The starting design is a nanobody against the PTS glucose transporter subunit IIABC from Erysipelotrichales. It sits with all three CDR loops on a largely hydrophobic surface formed by the target's strands and the helices and loops around them. Every structure and outcome here comes from computational prediction and assessment of the interface, not from measurement.

Target sequence: MDFKVNTRVKEVGSDAIGFVKENMILFFGDMAPEDLRQYCFILNSHELYEEIQSGDLLSIDGYVYTIEEVGSVANENFKNLGHITLHFQYDESEILGGSIYLKEPLTHELHKDSIIAVKSASMQDKS

Starting nanobody: QVQLQESGGGLVQPGGSLRLSCAASGTGSRIFFMGWYRQAPGKERELVASIFGESRIKYAESVEGRFTISRDNVKNTLYLQMNSLKPEDTAMYYCRDYDTLSWGQGTQVTVSS

Structure prediction before any mutation:
């Protein structure tokens, strides 16, 4: 099985849901500083088994989204800190360096224990 | 890579004013998720003010009513207007991009009679 990311939400910051209304989700690992933690969905792990690329599929609780653009430091920040920003229903030409942009709108609510996964769209069993 | 450069610090008397600037440059830089922090000698770096997106502004209680955070998207520059300065505001001031987690180099503010 070749997940690039397979993790879950450990904690929901007190202001994190406010960004969901703006089509954004902020993630951070459990080391998140207090001044940022409140804005984030805190992940229980942030293993990055392979770099996230345009064309990959992101799933949240089984709902699937297509990754269109990946910011220049998004993989590094996720690997090191679990920090990454998701932007849904992407239609802009400019992107933020720590962010990933998704084609589809966000259509459900995230919660504690939501499952977050990333896989290649063309992933094959290599075993 | 985002690069942040603060300016506008200096020596000022109590009750005075300063305006700090943080110019952002580099690939993927936009003034969108930003904050001003400060660090006095012997203390931890603390949040002073933040601006997230269009309208989410927060201030530390110690500066509310005296400091104003703002931005100019055309110049890609974040500002901190500091009025009614007190000796307790003496610190190195840093801007931070929350999206990339980048820090600026800092600008010194010293409030002394």
């Amino acid at each position: 099985m070749d997940f690039k990311v397979n993790t879950r939400v450990k904690e929901v910051g007190s202001d994190a849901i406010g960004f969901v209304k703006e089509n954004m989700i902020l993630f951070f690992g459990d080391m998140a500083p207090e001044d940022l933690r409140q804005y984030c969905f805190i992940l229980n792990s942030h293993e990055l088994y392979e770099e996230i690329q345009s064309g990959d599929l992101l799933s949240i609780d089984g709902y699937v989204y297509t990754i269109e653009e990946v910011g220049s430091v998004a993989n590094e920040n996720f690997k090191n800190l679990g920090h990454i920003t998701l932007h849904f229903q992407y239609d802009e030409s400019e992107i933020l360096g720590g962010s990933i942009y998704l084609k589809e709108p966000l259509t459900h609510e995230l919660h504690k224990d939501s499952i977050i996964a990333v896989k290649s769209a063309s992933m094959q069993d290599k075993s | 890579q985002v690069q942040l450069q603060e300016s506008g610090g200096g020596l000022v008397q109590p009750g005075g004013s300063l305006r700090l600037s943080c110019a952002a440059s580099g690939t993927g830089s936009r003034i969108f998720f930003m904050g001003w922090y400060r660090q006095a000698p012997g203390k931890e770096r603390e949040l002073v003010a933040s601006i997230f997106g269009e309208s989410r502004i927060k201030y530390a209680e110690s500066v509310e009513g005296r400091f104003t955070i703002s931005r100019d998207n055309v110049k890609n520059t974040l500002y901190l207007q500091m009025n009614s300065l007190k000796p307790e505001d003496t610190a190195m001031y840093y801007c931070r991009d929350y999206d990339t987690l980048s820090w600026g180099q800092g600008t010194q503010v010293t409030v002394s009679s």

Residues are numbered sequentially along each chain, not by an antibody scheme. CDR1 lies against target Phe19, Met24 and Leu96, while CDR2 meets target Phe19, Glu22 and Tyr39. CDR3 hydrogen-bonds to target His83 and the stretch from Gly97 to Ser99, and the binder's framework Tyr37 bonds to target Asp35. Each design is made from the best one so far, called the parent.

## Design 1

Q: What does Leu101→Ile in CDR3 do?

A: Predicted binding is about the same, and the parent stays. Both isomers rest against target Phe28 and His83, so moving the branch point seems to matter little. A salt bridge appears between binder Arg96 and target Asp35 without a clear benefit.

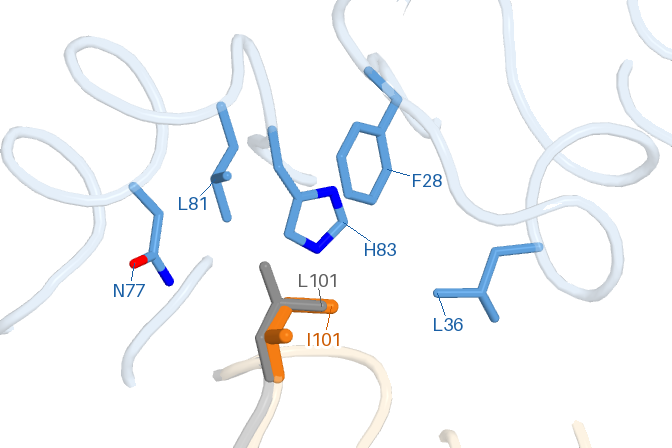
Leu101→Ile, with the old side chain gray, the new one orange, and target Phe28, Leu81 and His83 among the residues in blue. Dashes in these pictures mark polar contacts in a single prediction; a bond that most other predictions lack is treated as absent in the text.

## Design 2

Q: How does Leu101→Met fare at the same position?

A: Predicted binding is stronger, and this becomes the parent. Methionine keeps the contacts with target Phe28 and His83 and also reaches Pro33 and Leu81. Its longer, flexible chain probably fills this hydrophobic patch more fully.

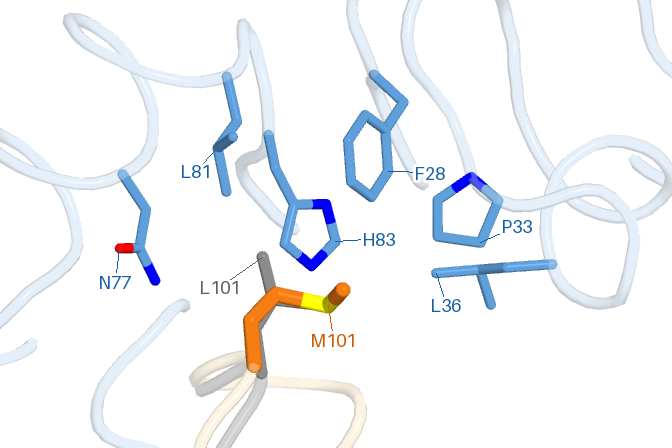
Leu101→Met among target Phe28, Pro33, Leu81 and His83.

## Design 3

Q: What follows from Gly28→Phe in CDR1, Lys58→Thr in CDR2 and Met101→Asp in CDR3?

A: The design underperforms badly in silico. Asp101 hydrogen-bonds to target His83 but leaves Phe28 and Pro33, and the backbone bonds from binder Tyr98 and Asp99 to that histidine vanish. Binder position 28 also loses its backbone bond to target Gly97, while Thr58 gains a bond to target Tyr39. A charge in the hydrophobic patch is a plausible cause, though the changes cannot be separated.

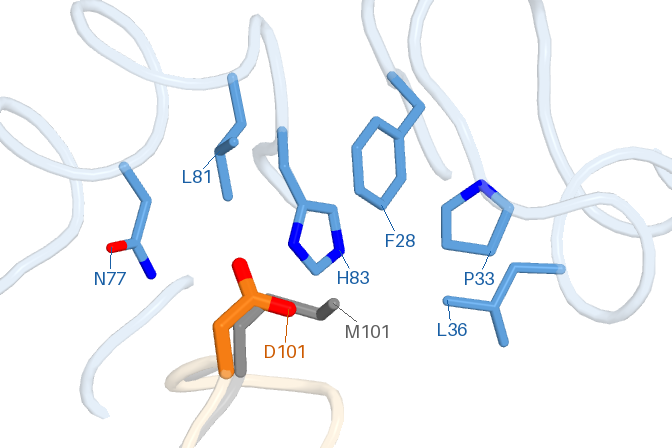
Met101→Asp beside target Phe28, Pro33, Leu81 and His83.

## Design 4

Q: What happens with Arg56→Ala in CDR2 and Tyr98→Met in CDR3?

A: The pair is level with the parent in silico and is not kept. Ala56 gives up arginine's contacts with target Gly18 and Phe19 and its salt bridge to Glu22. Met98, like tyrosine, touches target Leu36 and bonds to His83 through its backbone. Unless the changes offset each other, neither original side chain seems essential.

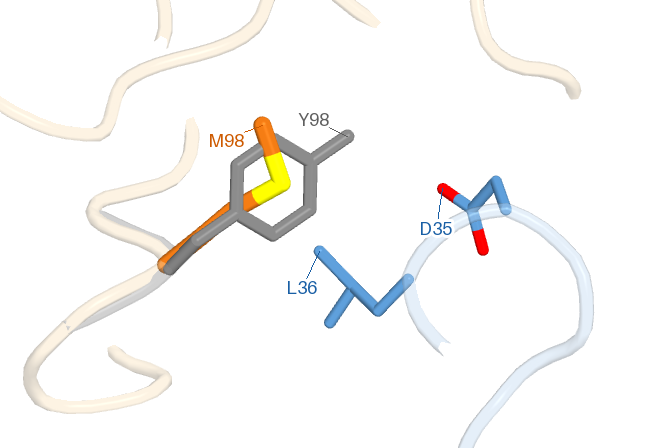
Tyr98→Met near target Asp35 and Leu36.

## Design 5

Q: What is the effect of Arg30→Leu in CDR1?

A: Predicted binding is weaker, so arginine stays. Arg30 leans on target Leu96, whereas leucine meets Glu94 and Ile95 as well, so the contacts do not explain the loss. A positive charge may simply suit this acidic part of the target.

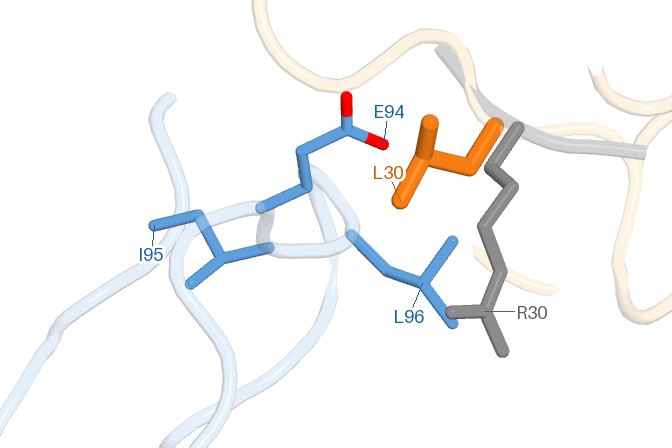
Arg30→Leu against target Glu94, Ile95 and Leu96.

## Design 6

Q: How do Phe33→Ser in CDR1 and Tyr98→Ile in CDR3 fare together?

A: They outperform the parent in silico, and both are carried forward. Ser33 gives up the ring's contacts with target Phe19, Met24 and Leu26, while Ile98 preserves those with target Leu36 and His83. Binder Phe52 now reaches target Leu26, and the backbone of binder Glu54 bonds to target Glu22, although this brings like charges close and binder Arg56 loses its salt bridge. Removing bulk may let CDR2 settle differently, but neither change can be credited alone.

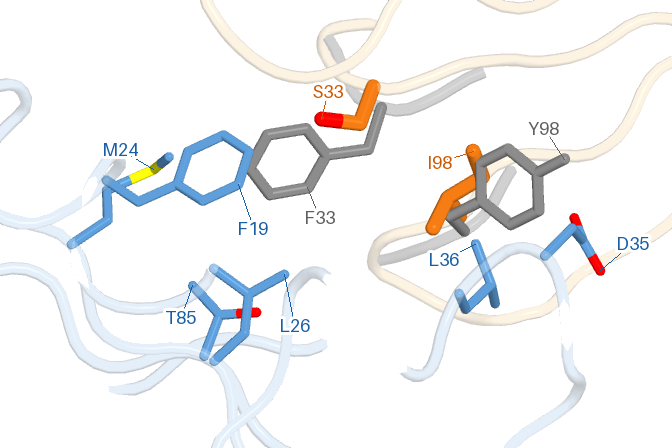
Tyr98→Ile and Phe33→Ser with target Phe19, Met24, Leu26 and Leu36.

## Design 7

Q: What comes of Arg56→Tyr in CDR2 with Thr100→Tyr in CDR3?

A: Predicted binding hardly moves, and the parent remains. Tyr56 keeps contact with target Phe19 and trades Gly18 for Asp15 and Tyr39. Tyr100 repeats threonine's contacts with target Val73 and Gly97 and its backbone bond to Asn77, so the ring appears to add little there.

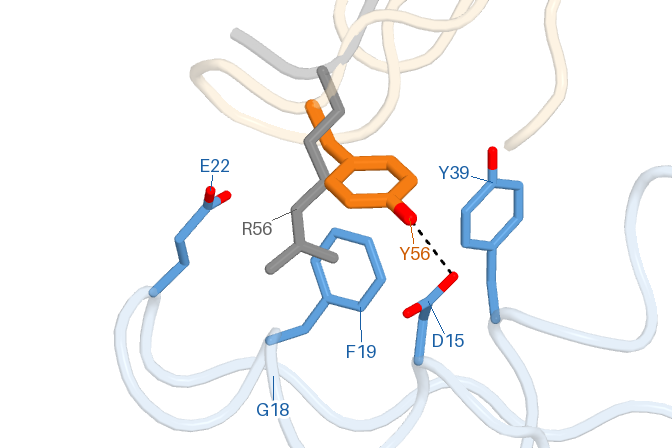
Arg56→Tyr near target Asp15, Gly18, Phe19 and Tyr39.

## Design 8

Q: What if CDR3 takes Arg96→Val, Asp99→Leu and Thr100→Tyr?

A: Predicted binding is far weaker, and the nanobody can no longer be placed reliably on the target. In the parent, Arg96 pairs with target Asp35, and Asp99 hydrogen-bonds to target Gly97, Gly98 and Ser99. Hydrophobic side chains cannot make those bonds. Since Tyr100 is tolerated in design 7, the other two changes are the likelier causes.

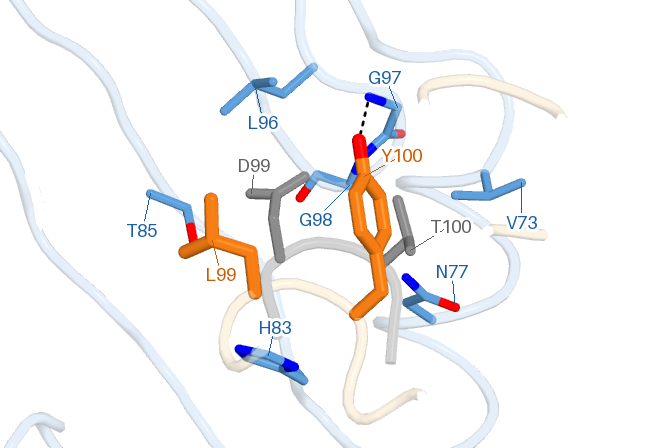
Asp99→Leu and Thr100→Tyr with target Val73, His83, Gly97 and Gly98.

## Design 9

Q: Where do Phe52→Tyr and Arg56→Thr in CDR2, plus Asp99→Asn in CDR3, lead?

A: The trio outperforms in silico and becomes the parent. Tyr52 stays on target Phe19 and Tyr39 but leaves Leu26 and Leu36, and Thr56 touches only target Phe19. Asn99 retains the bonds to target Gly98 and Ser99 while dropping those to His83 and Gly97. Contacts are lost overall, so they leave the gain unexplained.

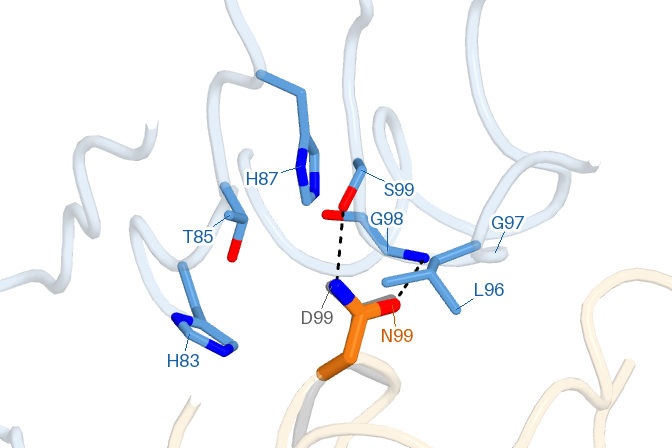
Asp99→Asn beside target His83 and the stretch from Leu96 to Ser99.

## Design 10

Q: What do Thr27→Gln in CDR1 and Asn99→Glu in CDR3 bring?

A: They bring much weaker predicted binding. Binder position 27 makes no lasting contact either way, which points toward position 99. Glu99 still bonds to target Ser99 but exchanges Gly98 for Thr85, suggesting that it is too long to fit against the target loop's backbone.

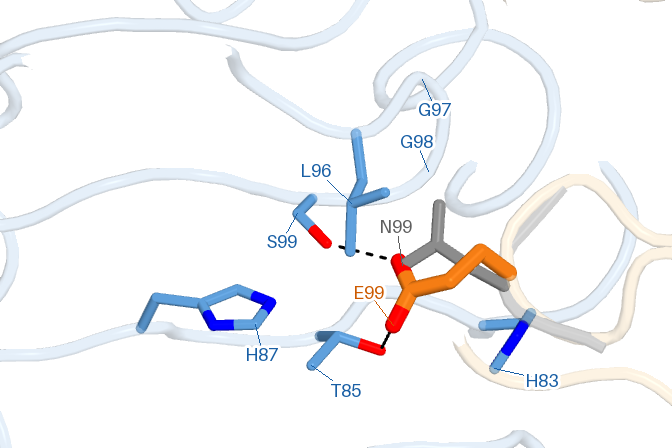
Asn99→Glu near target Thr85, Leu96, Gly98 and Ser99.

## Design 11

Q: How does Tyr52→Asn in CDR2 compare with the parent?

A: It underperforms in silico by a wide margin. Asparagine still meets target Phe19 and Tyr39, but binder Thr56 loses its hold on that phenylalanine. A small polar amide is probably a poor partner for these aromatic rings, even when it touches them.

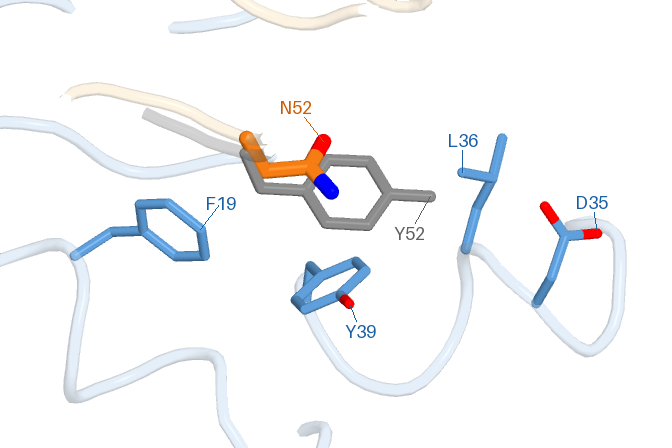
Tyr52→Asn with target Phe19, Leu36 and Tyr39.

## Design 12

Q: What results from Phe32→Tyr in CDR1, Glu54→Asp in CDR2 and Arg96→Leu in CDR3?

A: Predicted binding is far weaker, with no trustworthy model of the complex. In the parent, Phe32 lies against target Met24 and Leu96, Glu54 engages target Glu22, and Arg96 only grazes target Leu36. An added hydroxyl among hydrophobic neighbours could be costly, but any of the changes might be responsible.

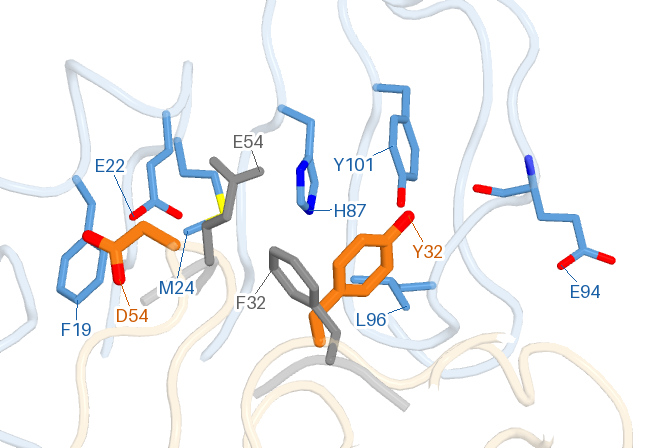
Glu54→Asp and Phe32→Tyr laid onto the parent's pose, near target Glu22, Met24 and Leu96.

## Design 13

Q: How does Tyr52→Ile in CDR2 compare with the parent?

A: Predicted binding is stronger, making this the new parent. Isoleucine meets the same target residues, Phe19 and Tyr39, and binder Arg30 gains contact with target Glu94. Read alongside design 11, this suggests that the site favors a hydrophobic side chain and does not need a ring.

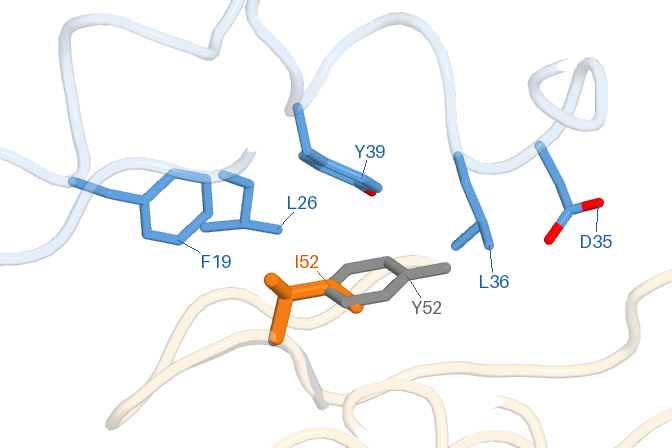
Tyr52→Ile among target Phe19, Leu26, Leu36 and Tyr39.

## Design 14

Q: What does Gly53→Ile do, one position along CDR2?

A: It underperforms severely in silico, and no dependable binding pose emerges. The parent's glycine just brushes target Phe19, Glu22 and Met24. A branched side chain may crowd that space or prevent a backbone turn that glycine allows.

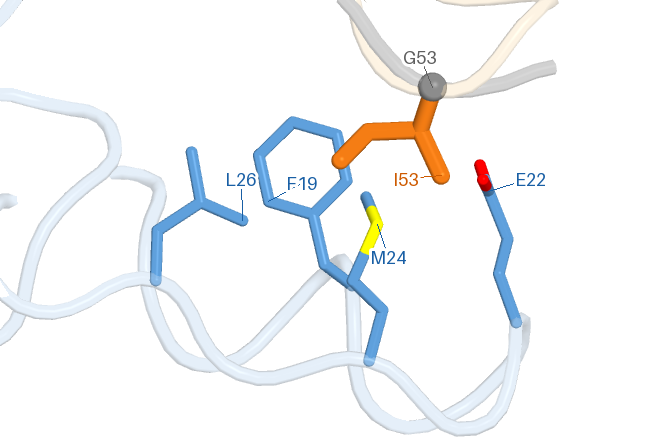
Gly53→Ile laid onto the parent's pose, beside target Phe19, Glu22, Met24 and Leu26.

## Design 15

Q: What about Gly53→Ser and Lys58→Thr in CDR2 with Ile98→Lys in CDR3?

A: Predicted binding is much weaker. Ser53 bonds to target Glu22, but binder Glu54 loses its contacts with that residue. Lys98 keeps isoleucine's contacts and adds a salt bridge to target Asp35, while Thr58 stays at the fringe. Disturbing CDR2 may outweigh the new polar bonds, although no single change is isolated.

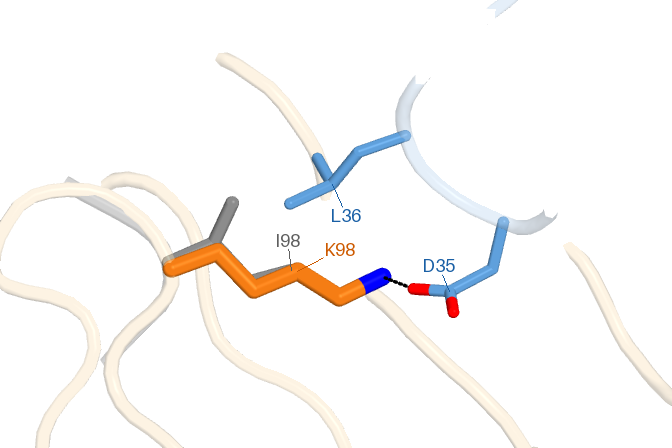
Ile98→Lys next to target Asp35 and Leu36.

## Design 16

Q: What happens when Asn99→Asp restores the original CDR3 residue?

A: The design ties with the parent in silico, so Asn99 stays. Aspartate regains the bonds to target His83 and Gly97 and keeps those to Gly98 and Ser99. The cost of burying a charge may cancel the extra bonding.

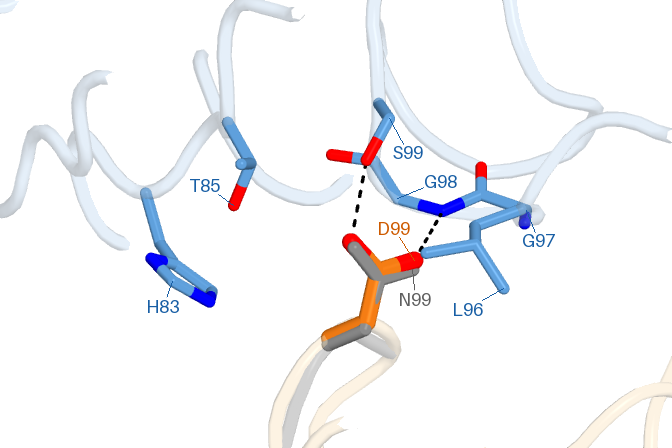
Asn99→Asp with target His83, Gly97, Gly98 and Ser99.

## Design 17

Q: And if Asn99→Asp is combined with Gly53→Arg in CDR2?

A: Predicted binding is weaker. Asp99 bonds much as before, adding target Thr85, and is neutral on its own, so Arg53 is the likely cause. The arginine lies across target Phe19, Glu22 and Met24 and bonds to the Glu22 backbone. As in design 15, however, binder Glu54 parts from target Glu22, and binder Arg30 from target Glu94.

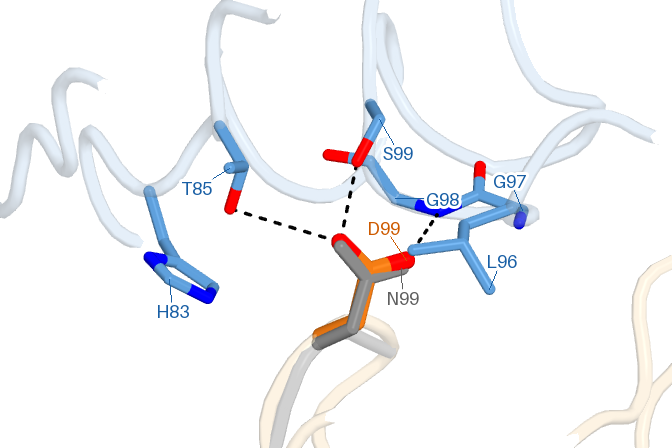
Asn99→Asp near target His83, Thr85, Gly98 and Ser99.

## Design 18

Q: What is the effect of Lys58→Asn in CDR2?

A: Predicted binding is essentially unchanged, and the parent stays. Either side chain only skims target Gln38 and Tyr39, which fits a position at the rim of the interface.

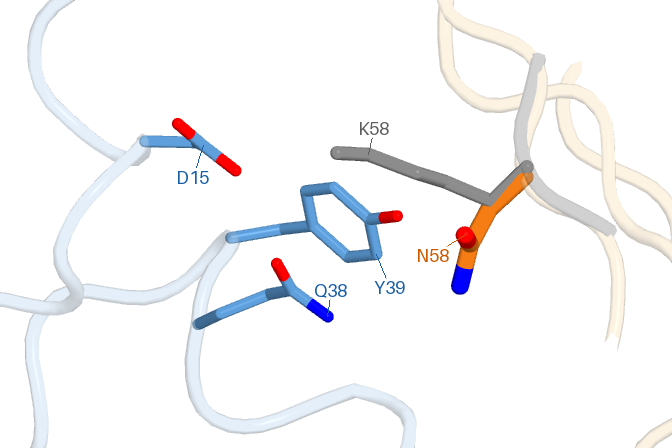
Lys58→Asn near target Asp15, Gln38 and Tyr39.

## What the predictions favor

The best overall is design 13: QVQLQESGGGLVQPGGSLRLSCAASGTGSRIFSMGWYRQAPGKERELVASIIGESTIKYAESVEGRFTISRDNVKNTLYLQMNSLKPEDTAMYYCRDINTMSWGQGTQVTVSS

It carries Phe33→Ser, Phe52→Ile, Arg56→Thr, Tyr98→Ile, Asp99→Asn and Leu101→Met. It far outperforms the starting nanobody in silico, and its interface is predicted with confidence.

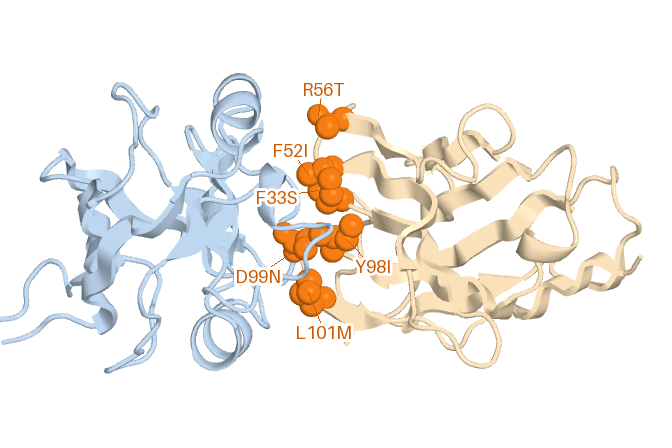
The whole final complex, with the target pale blue, the binder pale orange and the side chains that differ from the start as orange spheres.

The predictions favor hydrophobic side chains on the target's nonpolar patches: flexible Met101 against target Phe28, Leu81 and His83, and compact Ile52 against target Phe19 and Tyr39. Binder Phe32 covers target Met24 and Leu96, and Ile98 covers target Leu36.

Polar contacts appear to hold these in register. Binder position 99 suits a short Asn or Asp that bonds to target Gly98 and Ser99, and Arg30 is preferred to leucine beside target Glu94. Binder Tyr37 bonds to target Asp35, while the backbones of binder residues 54, 98 and 100 bond to target Glu22, His83 and Asn77, respectively. Binder positions 56 and 58 seem more forgiving.

The predictions argue against a small polar residue at binder position 52 and against replacing Gly53. With less certainty, because those changes come in combinations, they also disfavor Leu or Glu at position 99 and a negative charge at position 101.